# Designing an antibody against a polymerase beta nucleotidyltransferase domain

The target is a polymerase beta nucleotidyltransferase domain-containing protein from Syntrophobacteraceae.

Target sequence: MDIDVIRDICDTLKPLVERTSHVIAVYVFGSTATGRATAKSDVDLAVLLHPDPGPDFDLLGFMVEAEKLLGKAVDVVVLNRAGEHLKYLVRRDGILIYDRDPTVRTRFDMRSRKDYQDFLYYHRRYVKKMQEQLSHGR

Starting antibody Fv, each chain numbered sequentially: VH: EVQLAESGGGLVQPGGSLRLSCAASGFDLSDHSMHWVRQVTGNGLEWVSTIRIKGQTYYSDSVKGRFTVSRENAKNALFLQINGLRAGDTAVYYCARTDSKSGGGFDLWGRGTLVTVSS VL: DIQMTQSPSSLSASLGDRVTITCRASQTVVQFLNWYQQKPGKAPKLLIYGASKLQIGVPSRFSGSGSGTDFTLTISSLQPEDFATYYCQQSYSRTGYTFGQGTRLEIK

Modelled complex:
């Protein structure tokens, strides 16, 4: 992984993230975080917003400004609304580049880990049940 | 086996020059950011210089203008040209690599080469 | 440059003790903070990267924590091979890396 690319992204986005007050944390993930990025690759960002319902987050405005600053295409996902598998991928491969509130971030991470284990438990049971039905005509 | 080996240290008079070498084996040096770190005997570690994967070079303020880091991919080797040497440059010089998996940690170090600037 | 300040500069401890070493950055380094162990006559060895991630081959009694400017290395139960000097290092700056001044851990 090229840490220098991640640090360049971190420094470049700092003014935007600092002025976006309801953003708690930002991660770089996807091919940039895993070192598979090319010159054509999008930069994938995951943002964690304050957990309380607040003013609407201007996702499009944030993406447009991030693209201007980086000179590259940027995709942004909101972790608060993401599916369990995407949150897992960000935990596994994502690199934290901004952290306004470590307590809120850590609490979200702990809940996300628990929710993913619950997801795997029910998924495993569902697959087993479907296999039994196909095998026995049930 | 993955290794780094420094050479080229020695005794030099103030104002003199040396060229330090660092040979990499077991991996391709061009796939990593590479670093020089020095240590005065009994003292702490001091970052000296970095060359990034794409060839950008950076120097600590204490050596800027006097030291030059370079890389020769054909030799799989890192170099540090050290000029205008002063008593304060007396140290063990290590080369190190950034771990591709660790977010900036130096996971591989050489054993170091001693540079002594006589008084 | 980002200055890294370790505390304490040295300490004495007994086998089995819990040891805590702190590192403070002069400005935020987020989680781009590494810890190294160095024994006399040897090169430094990476212990912790990314503030809290354990390097492969490092015993689980070592742990790191922190984000922003304040970081901690903890040894939960001191072993004979842990008597060494410990350094923190920021890897956040695009133009350089800075080490703390070191913490020497000695047998009591």
């Amino acid at each position: 992984m090229d840490i220098d690319v991640i640090r360049d992204i971190c420094d470049t986005l700092k003014p935007l993230v600092e002025r976006t007050s309801h953003v708690i944390a930002v991660y770089v993930f996807g091919s940039t975080a895993t070192g598979r990025a090319t010159a054509k690759s999008d930069v994938d960002l995951a943002v964690l917003l304050h957990p309380d319902p607040g003013p609407d987050f201007d996702l499009l405005g944030f993406m447009v400004e991030a693209e201007k600053l980086l000179g590259k295409a940027v995709d942004v996902v909101v972790l608060n609304r993401a599916g369990e598998h995407l949150k897992y991928l960000v935990r596994r491969d994502g690199i934290l580049i901004y952290d306004r509130d470590p307590t809120v971030r850590t609490r979200f991470d702990m809940r996300s880990r628990k929710d993913y284990q619950d997801f795997l438990y029910y998924h495993r049971r569902y697959v087993k049940k479907m296999q039994e039905q196909l095998s026995h005509g049930r | 086996e993955v290794q780094l080996a420094e050479s080229g240290g020695g005794l030099v008079q103030p104002g003199g020059s040396l060229r330090l070498s660092c040979a990499a084996s077991g991996f391709d040096l061009s796939d990593h950011s590479m670093h020089w770190v020095r240590q005065v005997t009994g003292n702490g570690l001091e970052w000296v210089s970095t060359i990034r994967i794409k060839g950008q070079t950076y120097y600590s303020d204490s050596v800027k203008g006097r030291f030059t880091v370079s890389r020769e991919n054909a030799k799989n080797a890192l170099f540090l040209q050290i000029n205008g040497l002063r008593a304060g440059d007396t140290a063990v010089y290590y080369c190190a690599r950034t771990d591709s998996k660790s977010g900036g940690g130096f996971d591989l170090w050489g054993r170091g080469t001693l540079v002594t600037v006589s008084s | 440059d980002i200055q890294m300040t370790q505390s304490p500069s040295s300490l004495s401890a007994s086998l089995g003790d819990r040891v805590t070493i702190t590192c403070r950055a002069s400005q935020t380094v987020v989680q781009f903070l590494n810890w190294y162990q160095q024994k006399p006559g040897k090169a430094p060895k990476l212990l912790i990267y990314g503030a809290s991630k354990l390097q492969i081959g490092v015993p689980s009694r070592f742990s790191g924590s922190g984000s922003g400017t304040d970081f901690t290395l903890t040894i939960s139960s001191l072993q004979p091979e842990d008597f060494a000097t410990y350094y923190c290092q920021q890897s956040y700056s695009r133009t350089g890396y800075t080490f703390g001044q070191g913490t020497r851990l000695e047998i009591k």

All structures and binding effects here are computed predictions that experiments would have to confirm.

## Step 1

What does light p.Tyr92Glu + p.Arg94Leu do in CDR-L3?

Prediction: The pair comes out behind the starting design. Light Tyr92 rests against target Cys10, and light Arg94 forms salt bridges with target Asp8 and Asp11. The variant cannot be placed reliably, but trading positive charge for negative beside an acidic helix is a plausible cause.

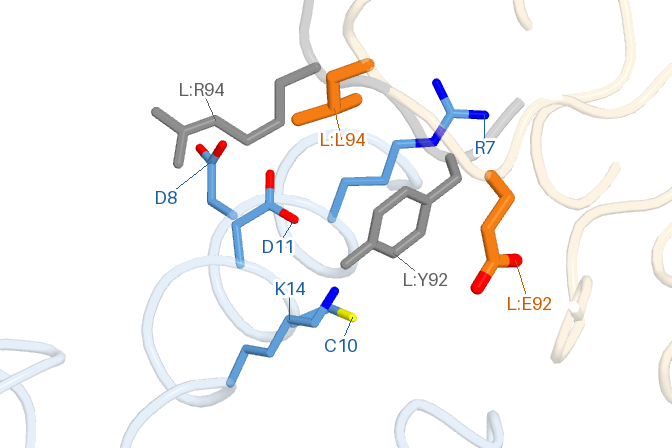
Light p.Tyr92Glu + p.Arg94Leu near target Asp8, Cys10 and Asp11, with old side chains gray, new ones orange and target residues blue. These views use one predicted model apiece and draw its polar contacts as dashes; a bond that most other predictions lack is treated as absent in the text.

## Step 2

How does light p.Gln31Phe fare in CDR-L1?

Prediction: It is expected to diminish binding. Light Gln31 lies against Leu96 on a target strand. With phenylalanine the binding position becomes uncertain, so the ring may fit poorly despite its hydrophobic neighbor.

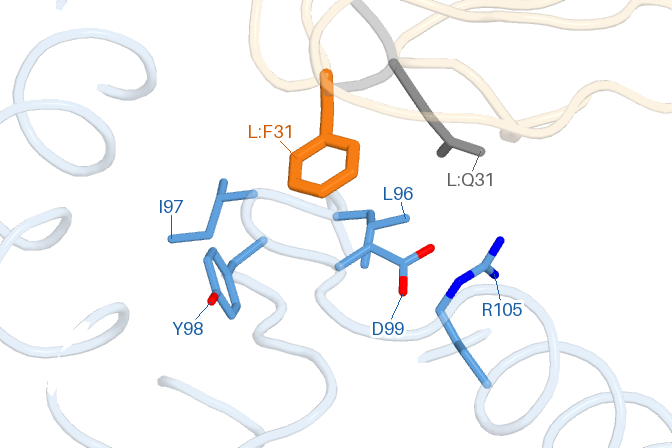
Light p.Gln31Phe with target Leu96, Ile97 and Tyr98.

## Step 3

What follows from light p.Val30Trp + p.Ser91Ile, in CDR-L1 and CDR-L3?

Prediction: This variant falls behind. Light Val30 nestles against target Leu96 and Ile97, while the light Ser91 backbone hydrogen-bonds to target Arg7. No dependable arrangement emerges afterward, and either larger side chain could be crowding the interface.

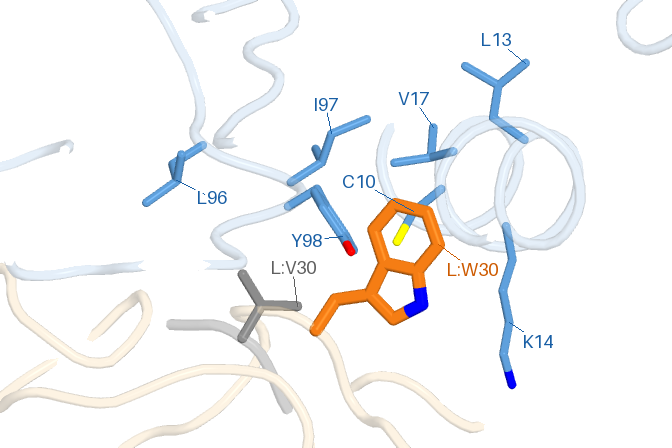
Light p.Val30Trp with target Cys10, Leu96 and Ile97.

## Step 4

What about heavy p.Ser102Arg in CDR-H3?

Prediction: The mutation is predicted to boost binding and is carried forward. Heavy Ser102 has no lasting target contact, and the arginine only grazes target Ile3. Meanwhile, light Phe32 exchanges its packing against target Ile6 for Arg7. These small shifts do not clearly explain the gain.

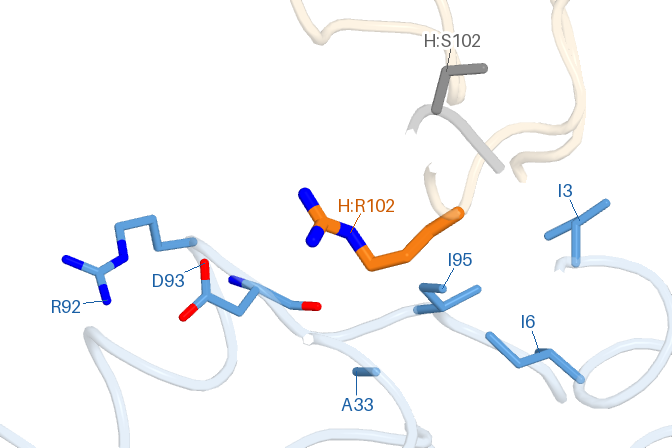
Heavy p.Ser102Arg with target Ile3, Arg92 and Asp93, the old binder overlaid on the new pose.

## Step 5

How does heavy p.Arg52Glu + light p.Tyr97Trp, in CDR-H2 and CDR-L3, compare?

Prediction: It lands far behind the best design so far. Heavy Arg52 forms salt bridges with target Asp4 and Asp8, and light Tyr97 lies against target Arg7 and hydrogen-bonds to it. The variant's placement is unresolved. Glutamate would probably repel the aspartates, and tryptophan lacks tyrosine's hydroxyl, so both may contribute.

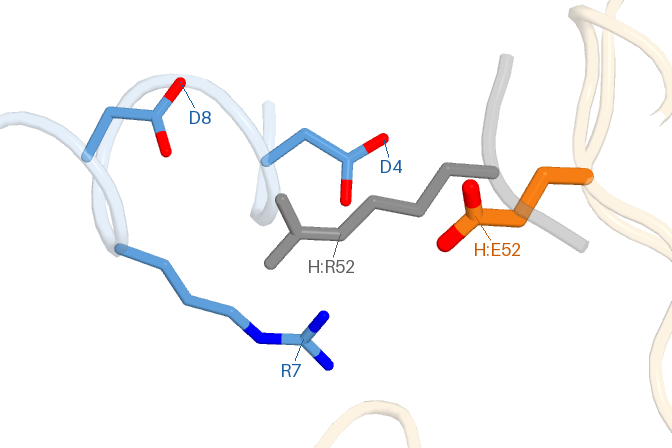
Heavy p.Arg52Glu with target Asp4, Arg7 and Asp8.

## Step 6

What happens with heavy p.Arg102His + light p.Phe32Tyr, in CDR-H3 and CDR-L1?

Prediction: Modelled binding diminishes sharply. Beforehand, heavy Arg102 skims target Ile3, and light Phe32 sits against target Ile3, Arg7 and Ile95. Afterward there is no trustworthy pose. The added hydroxyl may suit this largely hydrophobic patch poorly, or the shorter, mostly neutral histidine may be responsible.

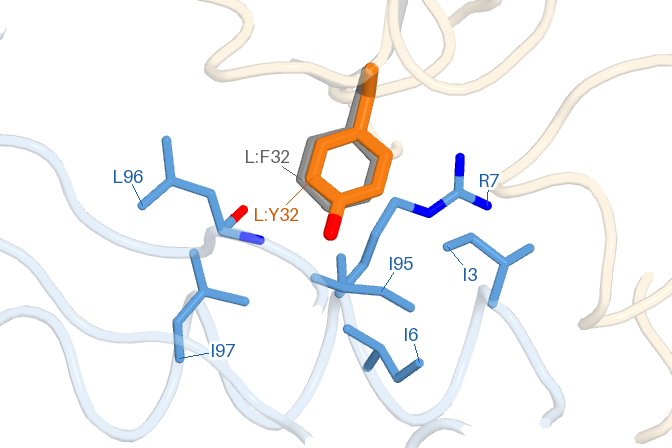
Light p.Phe32Tyr with target Ile3, Arg7 and Ile95, the variant overlaid on the earlier pose.

## Step 7

Where does heavy p.Ile53Trp + p.Ser100Pro, in CDR-H2 and CDR-H3, leave the design?

Prediction: It comes out far behind. Heavy Ile53 brushes target Asp2, and heavy Ser100 lightly meets target Met1, Asp2 and Ile3. The variant has no clear docking position. Tryptophan's bulk or proline's rigidity might disturb the fit around the target's N-terminus.

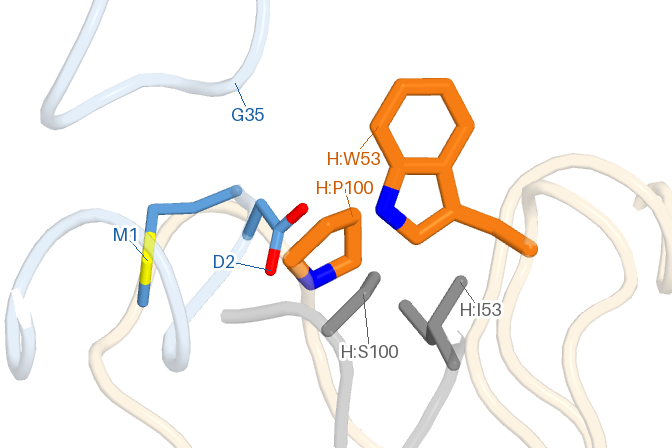
Heavy p.Ile53Trp + p.Ser100Pro with target Met1 and Asp2.

## Step 8

What is the effect of light p.Phe32Asp + p.Ser91Pro, in CDR-L1 and CDR-L3?

Prediction: A large loss of binding is expected, and the new contacts cannot be established. Aspartate puts a charge where light Phe32 covers target Ile3, Arg7 and Ile95. Proline constrains the backbone through which light Ser91 bonds to target Arg7. Either could account for the loss.

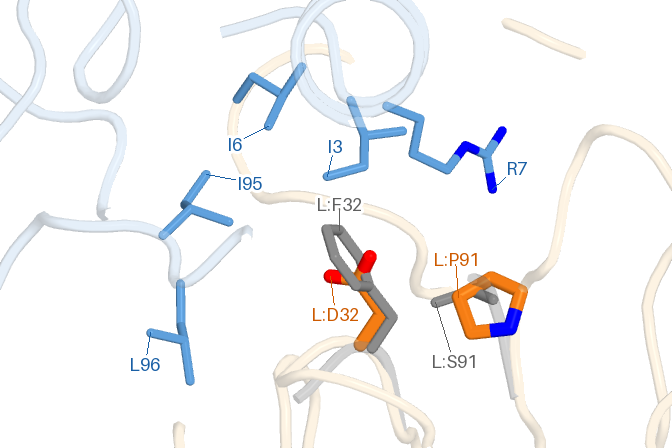
Light p.Phe32Asp + p.Ser91Pro with target Ile3, Arg7 and Ile95, the variant overlaid on the earlier pose.

## Step 9

How does light p.Lys53Arg + p.Ser91Asn perform in CDR-L2 and CDR-L3?

Prediction: The pair comes out ahead and joins the best design so far. Light Lys53 only skirts target Arg92, Asp93 and Gly94, whereas arginine hydrogen-bonds to the backbone of target Arg91, Arg92 and Gly94. Its guanidinium group suits the carbonyls exposed where a helix ends.

Light Asn91 keeps the backbone bond to target Arg7, and light Phe32 regains target Ile6. The new hydrogen bonds offer a likely explanation, though neither mutation is tested alone.

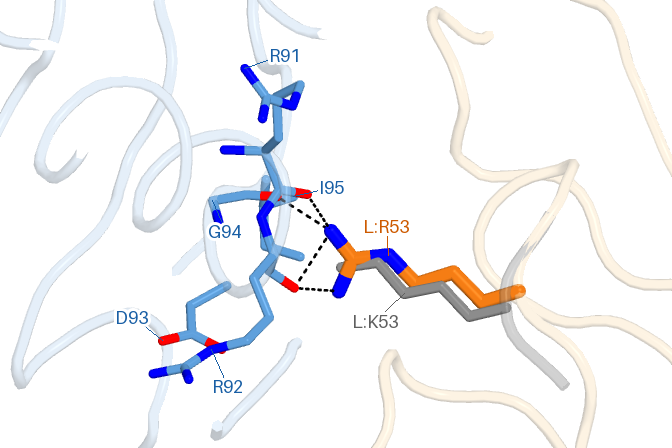
Light p.Lys53Arg with target Arg91, Arg92 and Gly94.

## Step 10

What does heavy p.Thr98Glu bring to CDR-H3?

Prediction: It diminishes computed binding. Heavy Thr98 makes only glancing contact with target Ile3. Glutamate gains a salt bridge with target Arg7, and heavy Ser100 adds a backbone hydrogen bond to target Ile3. However, the glutamate also approaches target Asp4, and that repulsion may outweigh both gains.

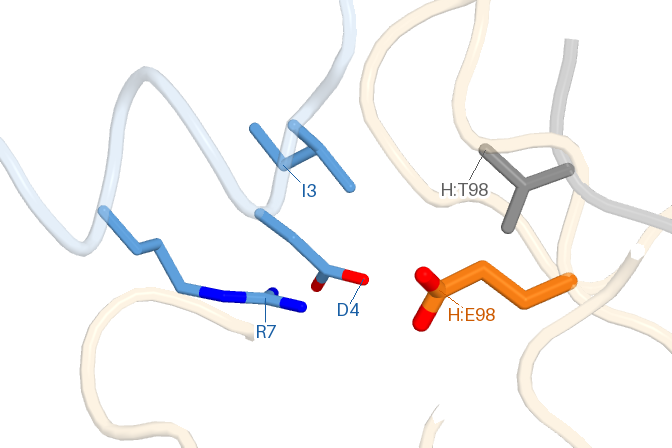
Heavy p.Thr98Glu with target Ile3, Asp4 and Arg7.

## Step 11

And heavy p.Gly103Glu, in the same loop?

Prediction: This mutation falls far behind. Heavy Gly103 just reaches target Ile3, and with glutamate the complex cannot be modelled reliably. The loop may need glycine's small size or flexibility, or a charge may be unwelcome beside isoleucine.

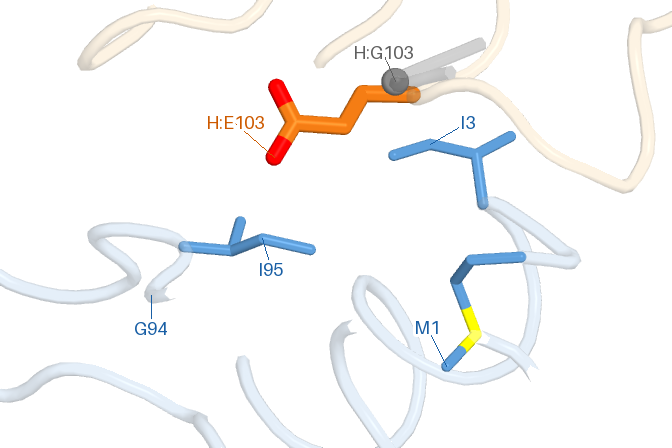
Heavy p.Gly103Glu with target Ile3, Gly94 and Ile95.

## Step 12

What comes of light p.Tyr92Lys + p.Arg94Lys in CDR-L3?

Prediction: Together they are predicted to boost binding, and both are kept. Light Lys92 trades tyrosine's packing against target Cys10 for a salt bridge with target Asp11. Light Lys94 gives up arginine's bridges to target Asp8 and Asp11 and merely brushes target Arg7. Light Phe32 also loses target Ile6.

Position 92 may be the better place from which to pair with target Asp11, although the contacts alone leave the net gain partly unexplained.

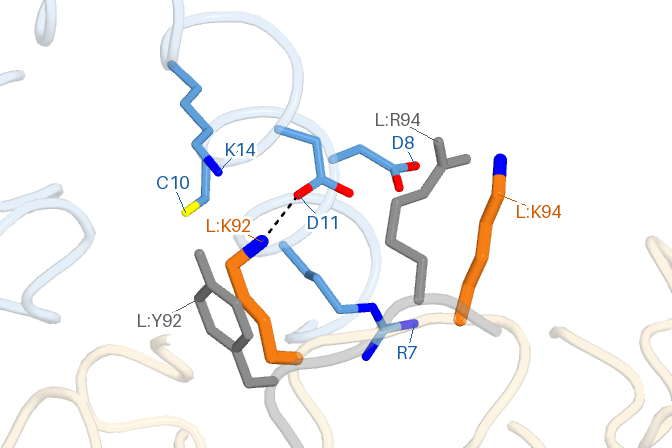
Light p.Tyr92Lys + p.Arg94Lys with target Arg7, Asp8, Cys10 and Asp11.

## Step 13

How does heavy p.Gly103Glu + light p.Lys92Tyr, in CDR-H3 and CDR-L3, turn out?

Prediction: It trails the best design so far by a wide margin. Heavy Glu103 adds only faint contacts with target Gly94 and Ile95 to glycine's touch on target Ile3. Light Tyr92 returns to target Cys10, sacrificing the salt bridge with target Asp11. The glutamate fares very poorly alone in step 11, so the tyrosine need not be the main cause.

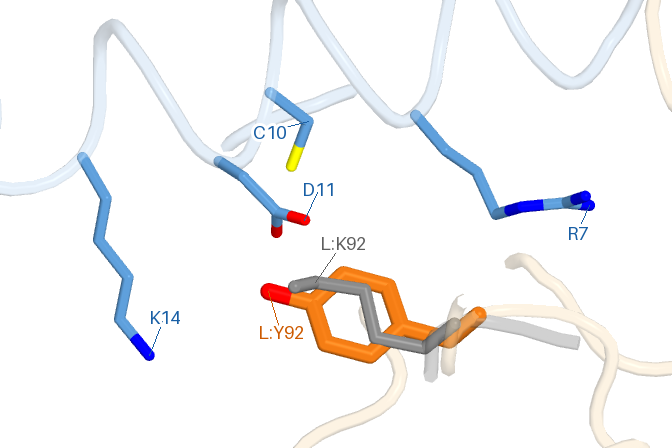
Light p.Lys92Tyr with target Cys10 and Asp11.

## Step 14

What results from heavy p.Thr98Glu + light p.Lys92Tyr, in those same loops?

Prediction: The combination comes out behind. Heavy Glu98 again replaces a light touch on target Ile3 with a bridge to target Arg7, close to target Asp4. Light Tyr92 again swaps target Asp11 for Cys10. Light Phe32 recovers target Ile6, but light Arg53 loses its bond to target Arg92. Both repulsion and lost polar contacts may matter.

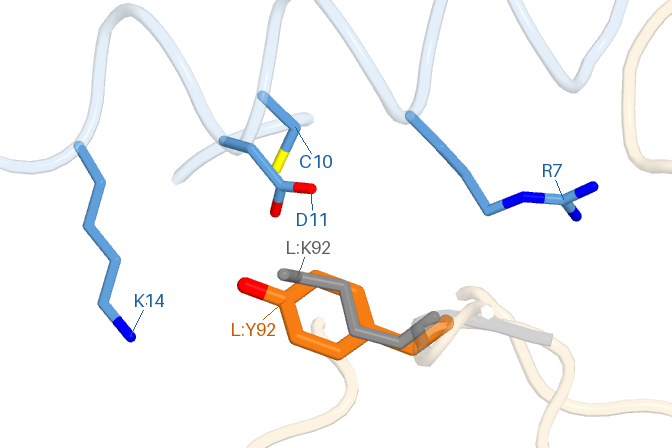
Light p.Lys92Tyr with target Arg7, Cys10 and Asp11.

## What the target wants

The overall best design comes from step 12 and carries heavy p.Ser102Arg with light p.Lys53Arg + p.Ser91Asn + p.Tyr92Lys + p.Arg94Lys. It finishes far ahead of the start in the prediction, with a confidently modelled interface.

Final sequence: VH: EVQLAESGGGLVQPGGSLRLSCAASGFDLSDHSMHWVRQVTGNGLEWVSTIRIKGQTYYSDSVKGRFTVSRENAKNALFLQINGLRAGDTAVYYCARTDSKRGGGFDLWGRGTLVTVSS VL: DIQMTQSPSSLSASLGDRVTITCRASQTVVQFLNWYQQKPGKAPKLLIYGASRLQIGVPSRFSGSGSGTDFTLTISSLQPEDFATYYCQQNKSKTGYTFGQGTRLEIK

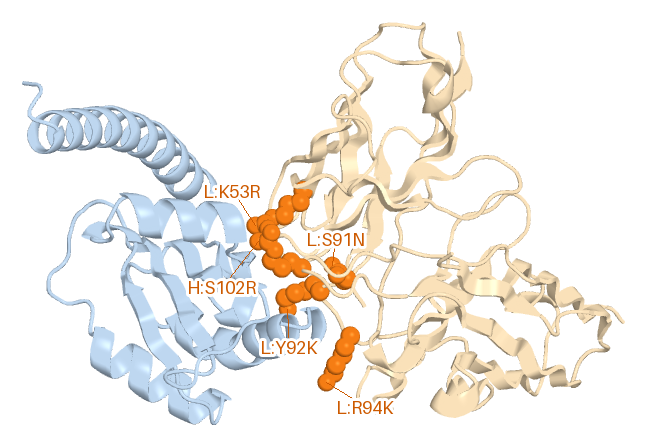
The whole final complex, with the target pale blue, the binder pale orange and side chains that differ from the start as orange spheres.

The predictions favor positive side chains facing the target's aspartates: heavy Arg52 at Asp4 and Asp8, light Lys92 at Asp11, and heavy Arg102, which in the final model pairs with Asp93 and lies against Ile95.

They also favor keeping light Phe32 against target Ile3 and Arg7, with modestly sized light Val30 and Gln31 along the strand bearing target Leu96. Hydrogen bonds complete the fit. Light Arg53 reaches the backbone of target Arg92 and Gly94, while light Tyr97 and the light Asn91 backbone hold target Arg7. Heavy Ser33 meets target Asp4, and light framework Ser67 meets target Asp99 and Arg105.

The clearest changes to avoid are glutamate at heavy 98 or 103 and phenylalanine at light 31, each unfavorable alone. Prolines, tryptophans and other added acidic residues appear only in paired mutations that fall behind, so the predictions argue against them less firmly.